Q: The target is the flagellar protein FlhE from Tatumella, and the binder is a 73-residue minibinder.

Target: MSRLSRWLSAGLLAVAPALAADITLSKTLAGPALSVRGQWATSQPLVFRGPPEGRIQQTRWFYRLNGPIPAGFQAQLCRGTVCIALDSGRGNTGYFTDAPVSGTFRFSFRVLSGEAIRPQLRVISAGVTISYRQLSAAGQQSAPVKAGATTAVTSGQPF

Starting design: DEEELERIAEEWFEFMMEMMQEEFGPNFTFRVYRDGQQLQQGQQQNDEDLREVFRRALENDLQIEFLPPPPRQ

Co-folded model of the target and the binder:
Amino acid sequence: MSRLSRWLSAGLLAVAPALAADITLSKTLAGPALSVRGQWATSQPLVFRGPPEGRIQQTRWFYRLNGPIPAGFQAQLCRGTVCIALDSGRGNTGYFTDAPVSGTFRFSFRVLSGEAIRPQLRVISAGVTISYRQLSAAGQQSAPVKAGATTAVTSGQPF
Amino acid sequence: DEEELERIAEEWFEFMMEMMQEEFGPNFTFRVYRDGQQLQQGQQQNDEDLREVFRRALENDLQIEFLPPPPRQ
Repeated sequence: MSRLSRWLSAGLLAVAPALAADITLSKTLAGPALSVRGQWATSQPLVFRGPPEGRIQQTRWFYRLNGPIPAGFQAQLCRGTVCIALDSGRGNTGYFTDAPVSGTFRFSFRVLSGEAIRPQLRVISAGVTISYRQLSAAGQQSAPVKAGATTAVTSGQPF
Repeated sequence: DEEELERIAEEWFEFMMEMMQEEFGPNFTFRVYRDGQQLQQGQQQNDEDLREVFRRALENDLQIEFLPPPPRQ
């Protein structure tokens, strides 16, 4: 009765490595310090640029604190004015699927009142990784008309 | 502060390598962009060189793009 395990391990994992996402973009920054209990501390913007037809297929995040995650800690990832709650220091979401690849993300963090936190809680790092697909490869949109390409001579193309 | 930036870049590198190996396997293609303009392109075969790319990207607020490896040739 190992058919299910053989079947699972064989085909499906190999078929969907890209989730139809051809291109992955990533940015990371140093996160903010949390200096006031109960108040949101917001990261610098994570600005992504990509082709105008590009649509987000998957969004992944990570963040790391300078110590253990305290009780009452909350984290959000926002794109524009739309935010999701983050339940852990790394994960993924489809919530921003079909949004334009170009856009701005921000993280926000806080610790709710009630439990004392250490004097210096800091988000050391926070990063966003998105995957997107467009009708053609990103490079295809920008410049199919390289003069060298029309001659079919590839020796003149820089690498 | 320089030590901390190196730690952040290493965390970013490890996070991405784990993901890219799962999605594309080894030797993926990468590109580095500033404001939509490509500054660099390579194919990863040396982890230390790629770590330097991540460090520079972190320091300069650059975007890194990842693509599958080119066809074998």

How does this design sit?

A: All structures and outcomes here come from prediction, and real binding may differ. The binder's third strand pairs with a target strand, with Ile64 and Phe66 making backbone hydrogen bonds to the target's Ser26 and Thr24. Its first helix lies across the neighboring strands, placing Trp12 and Phe15 against the target's Phe62, while glutamates along that helix meet target arginines. The second helix and a loop add contacts around the target's Lys27 to Leu29.

Q: In the first round, is the binder substitution D61G predicted to leave the target bound more firmly?

A: No, far less firmly. The binder's loop residue Asp61 holds the target's Lys27 through a salt bridge and a backbone hydrogen bond. With glycine, no reliable placement emerges. Losing the charge and loosening the loop could both contribute.

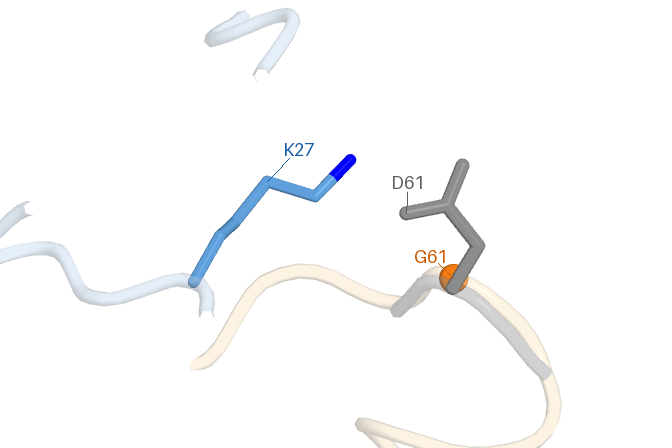
D61G laid onto the earlier pose near target Lys27, with the old side chain gray, the new residue orange and target residues blue. These views use one predicted model apiece and draw its polar contacts as dashes; the text goes by what most predictions agree on, which may be fewer bonds.

Q: Would E65L be a step backward?

A: Yes, predicted binding worsens greatly. Glu65, on the binder's third strand, rests against the target's Ile23 and Leu25. Leucine looks a natural partner for those nonpolar residues, yet the variant's position becomes uncertain. The contacts don't explain why.

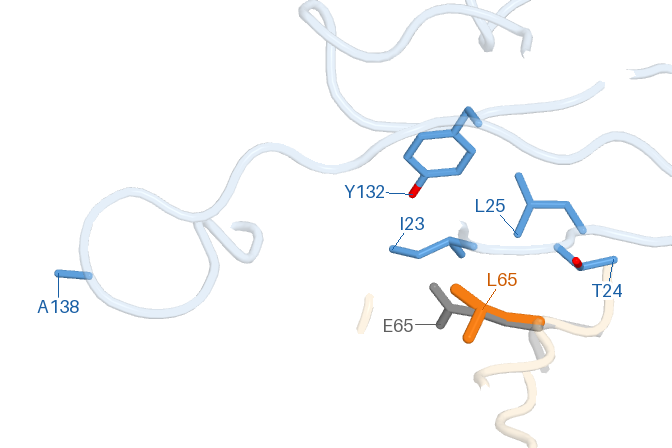
E65L with target Ile23, Thr24 and Leu25.

Q: Good or bad for predicted binding: M16L?

A: Very bad. Met16, in the binder's first helix, lies against the target's Ser26 and Thr129, and the leucine variant has no dependable pose. Perhaps flexible methionine adapts to these hydroxyl-bearing residues, whereas leucine is less pliable and offers them no hydrogen bond.

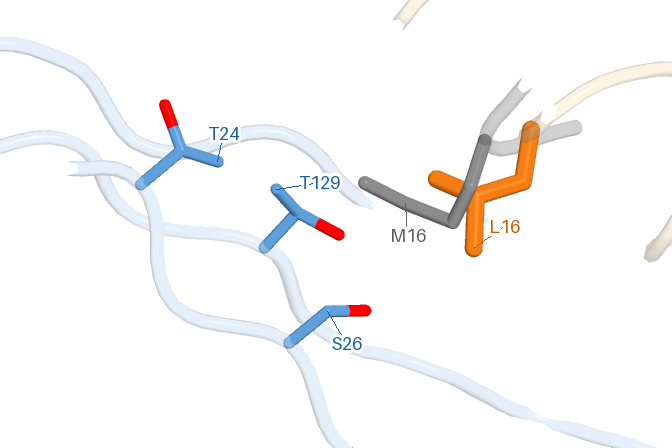
M16L laid onto the earlier pose near target Thr24, Ser26 and Thr129.

Q: Is the variant with L58V and I64Q predicted to bind better, worse or the same as the running best?

A: Far worse, so the starting design stays. Leu58, in the binder's second helix, touches the target's Thr28 and Leu29, while Ile64 pairs its backbone with the target's Ser26. The double variant cannot be placed with confidence, and this round alone cannot divide the blame.

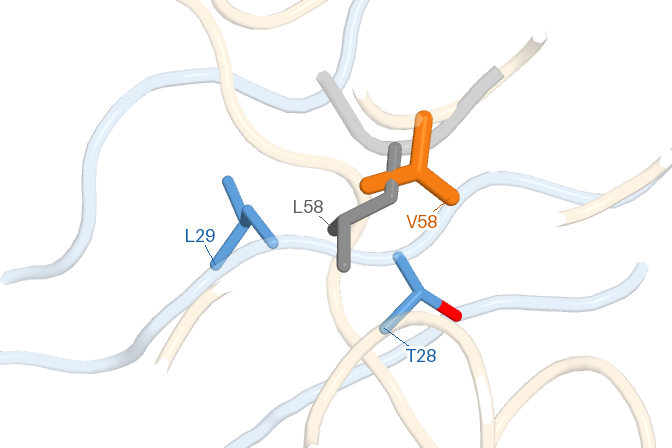
L58V, from the double variant, laid onto the earlier pose near target Thr28 and Leu29.

Q: Does the W12Q variant lose affinity?

A: Yes, it is predicted to. The binder's Trp12 hydrogen-bonds to the target's Ser26 and Thr28 and lies against both, plus Lys27 and Phe62. Glutamine keeps only the Thr28 bond and the Phe62 contact. Despite some new contacts elsewhere, the binder's Ile8 and Glu11 also lose interactions with the target's Ser125. The broad ring probably helps seat this part of the helix.

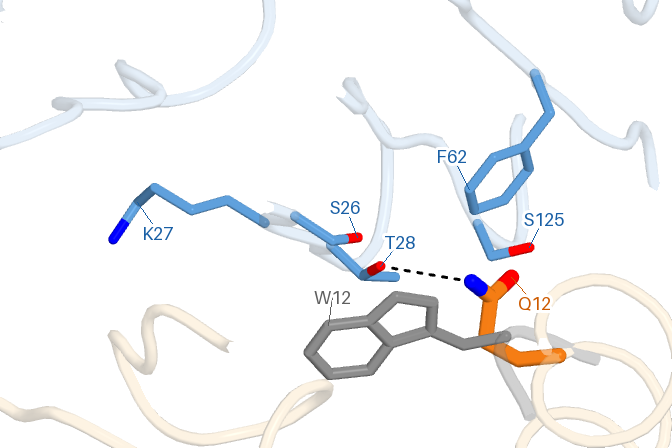
W12Q with target Ser26, Lys27, Thr28, Phe62 and Ser125.

Q: Should E18Q hold the target more firmly than the running best does?

A: No, far less firmly in the prediction. Glu18, in the binder's first helix, forms a salt bridge with the target's Arg90. Glutamine has a similar shape but no charge, and the pose becomes unreliable. The charge may help this design settle on the arginine-rich surface.

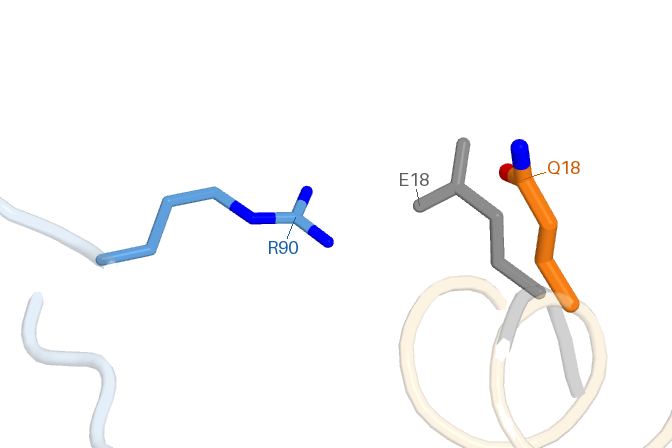
E18Q laid onto the earlier pose near target Arg90.

Q: Would L58V alone be a step backward?

A: No, a predicted step forward, and it becomes the running best. Where leucine meets the target's Thr28 and Leu29, valine only grazes Thr28. Meanwhile the binder's Arg7 reaches the target's Ile124 and its Phe15 reaches Trp61, though its Met20 leaves Thr24. Less bulk may let the first helix settle differently. The earlier double variant's loss now points to I64Q, alone or in combination.

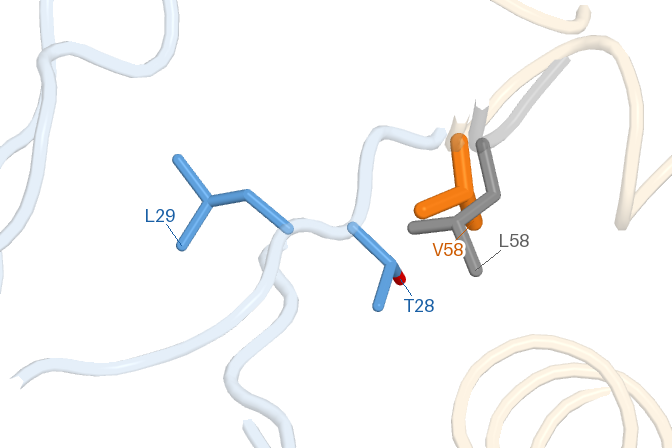
L58V with target Thr28 and Leu29.

Q: Good or bad for binding: D61A?

A: Predicted to be very bad. The binder again loses the aspartate that pairs with the target's Lys27, and no trustworthy pose remains. Alanine is less flexible than glycine yet fares similarly, which suggests that the missing carboxylate is the shared problem.

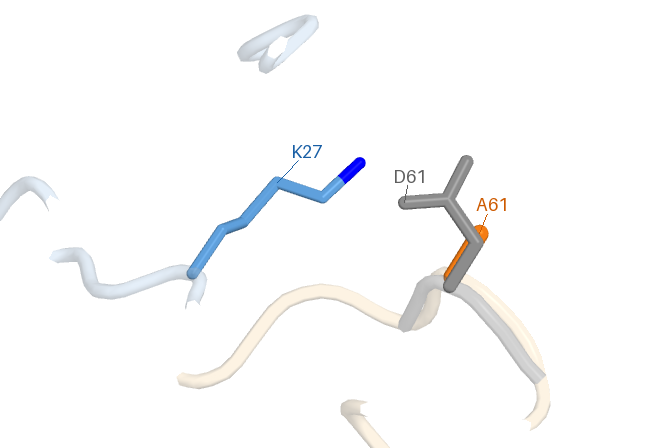
D61A laid onto the earlier pose near target Lys27.

Q: Is R56Q expected to bind better, worse or the same as the running best?

A: About the same, and it isn't kept. At this spot in the binder's second helix, neither arginine nor glutamine makes lasting contact with the target, so the charge seems to matter little.

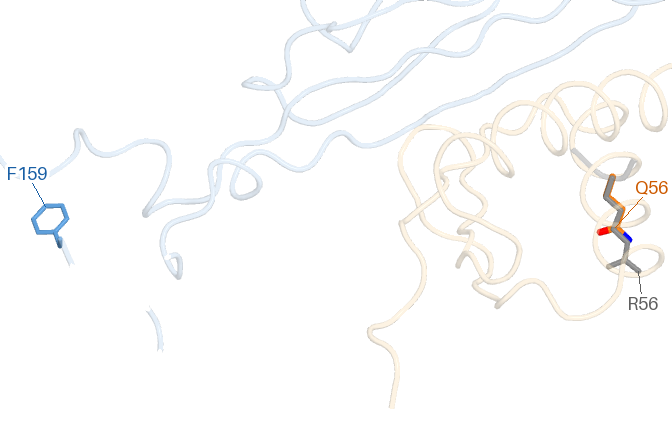
R56Q with target Phe159.

Q: Does the M16N variant lose affinity?

A: No, it gains predicted affinity and joins Val58 in the running best. Methionine merely rests against the target's Ser26 and Thr129, whereas asparagine hydrogen-bonds to both. A compact polar group seems to suit those hydroxyls.

The pose also shifts. The binder's Phe15 reaches the target's Arg60 and its Met20 regains Thr24, while its Met19 leaves Thr129. The salt bridges from its Glu18 to Arg90 and Glu23 to Arg60 disappear, so neither looks indispensable in this pose.

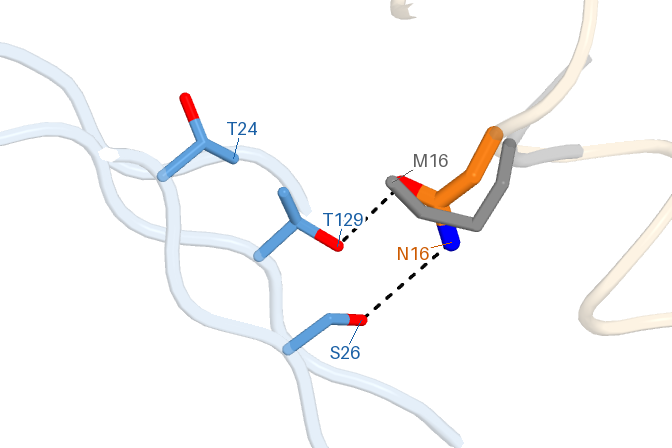
M16N with target Thr24, Ser26 and Thr129.

Q: Does F24R leave the target bound more firmly than the running best does?

A: No, less firmly, by prediction. Phe24, in the binder's first helix, lies against the target's Thr24. Arginine instead hydrogen-bonds to that threonine and to the backbone of the target's Asp22, and the pose moves. The new bonds apparently don't make up for the ring's flat contact surface.

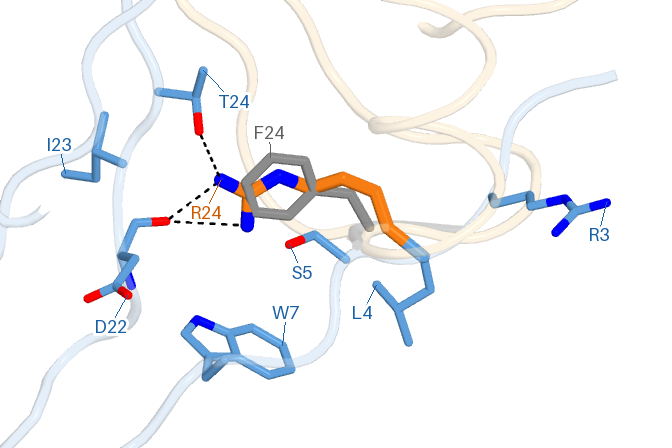
F24R with target Asp22, Ile23 and Thr24.

Q: Would E65N be a step backward?

A: No, predicted binding more or less stands still, and the substitution is left behind. Asparagine keeps glutamate's contact with the target's Leu25 but loses Ile23. Elsewhere the binder's Phe24 meets the target's Asp22, and its Tyr33 meets Phe159. Position 65 appears not to need a charge.

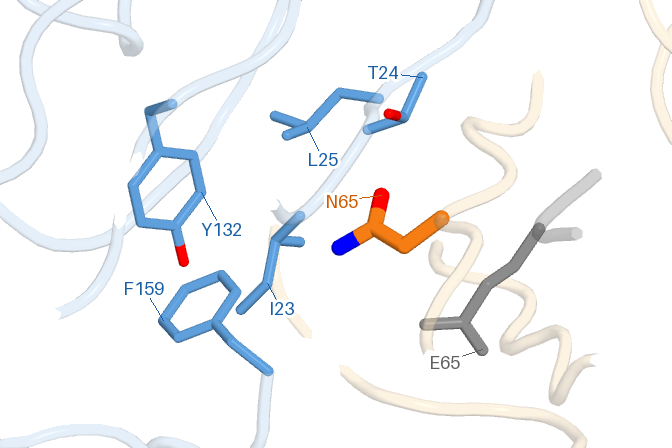
E65N with target Ile23, Leu25 and Phe159.

Q: Good or bad for predicted binding: F15W?

A: Very bad. Phe15, in the binder's first helix, sits against the target's Arg60, Trp61, Phe62 and Arg90. Tryptophan keeps the first three, loses Arg90 and extends to Gly127, Val128 and Thr129. It touches more, but the larger ring may be too bulky for the helix to seat well.

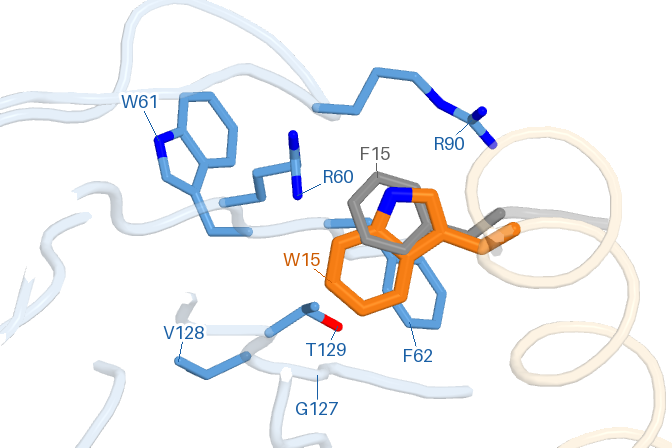
F15W with target Arg60, Trp61, Phe62, Arg90 and Gly127 to Thr129.

Q: Is N16S better, worse or the same as the running best for binding?

A: Predicted to be about the same, so Asn16 stays. Serine loses the hydrogen bonds to the target's Ser26 and Thr129, and the binder's Gln63 leaves Phe48. However, the binder's Glu18 regains the target's Arg90 and its Met19 regains Thr129, which may compensate. Small size could matter as much as hydrogen bonding here.

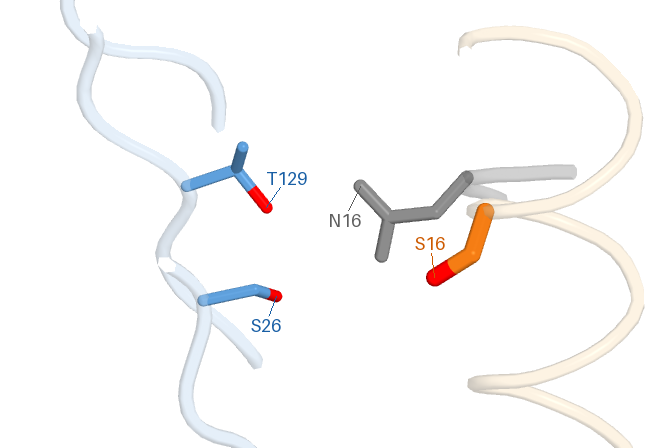
N16S with target Ser26 and Thr129.

Q: Does the N16H variant lose affinity?

A: Yes, the predicted loss is large. Histidine keeps both hydrogen bonds, to the target's Ser26 and Thr129, and also presses against Ser26, while the binder's Phe15 loses the target's Arg60. A rigid ring probably crowds this spot, even with suitable hydrogen-bonding partners.

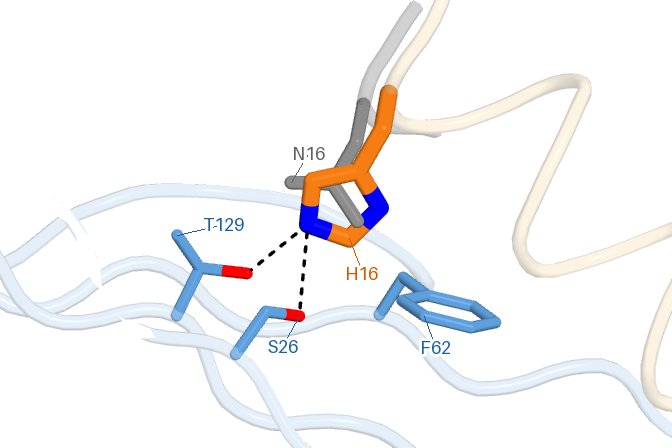
N16H with target Ser26, Phe62 and Thr129.

Q: Do F24Y and E65A together leave the target bound more firmly than the running best does?

A: Yes, more firmly in the prediction, and both are kept. The binder's Tyr24 retains phenylalanine's contact with the target's Thr24, adds contact with Asp22, and hydrogen-bonds to both backbones and to the threonine side chain. Ala65 only brushes the target's Thr24 and Leu25, where glutamate rests on Ile23 and Leu25. Tyrosine plausibly combines a ring's packing with the bonding seen for arginine, but neither substitution is tested alone, so the credit belongs to the pair.

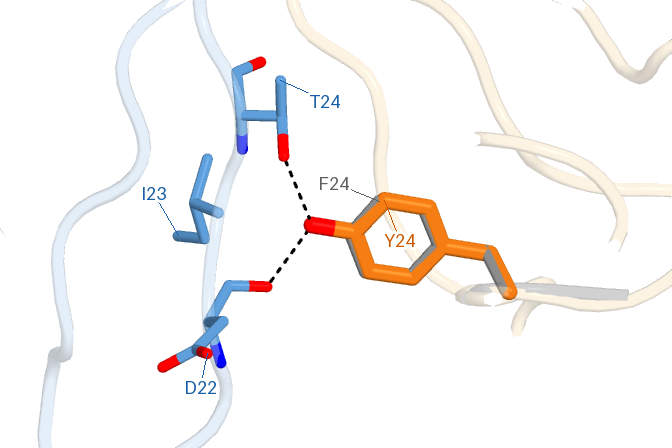
F24Y, with the old binder laid onto the new pose, near target Asp22, Ile23 and Thr24.

Q: Which design is best overall?

A: The one carrying M16N, F24Y, L58V and E65A. It is predicted to bind far better than the start, with a confidently modelled interface.

Final design: DEEELERIAEEWFEFNMEMMQEEYGPNFTFRVYRDGQQLQQGQQQNDEDLREVFRRAVENDLQIAFLPPPPRQ

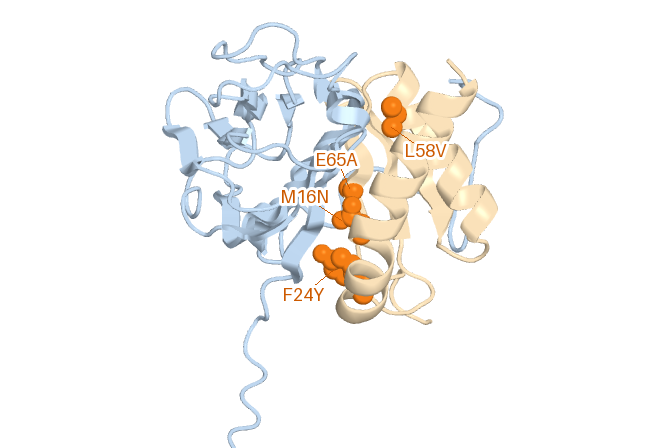
The whole final complex, with the target pale blue, the binder pale orange and side chains that differ from the start as orange spheres.

Q: What does this target want from a binder?

A: The predictions favor a strand paired with the target's Thr24 and Ser26, through binder positions 66 and 64, and a helix lying closely alongside. On that helix, they favor broad Trp12 over the target's Ser26 to Thr28, and Phe15 against Arg60, Phe62 and Arg90. Position 16 does best small and polar, as asparagine or serine, and the final Asn16 bonds to the target's Thr129. Position 24 favors an aromatic ring, with tyrosine and Ala65 the best pairing tried. Valine beats leucine at 58.

Among the binder's acidic residues, Asp61 opposite the target's Lys27 has the clearest support. Glu4 and Glu11 pair with the target's Arg122 and Arg64 but are untested, and Glu18 is worth keeping although its salt bridge comes and goes.

The predictions argue against removing the carboxylate at 61, and against glutamine at 12 or 18, tryptophan at 15, leucine or histidine at 16, arginine at 24, leucine at 65 and probably glutamine at 64. On this surface, a side chain that fits seems to count for more than one that simply adds contacts.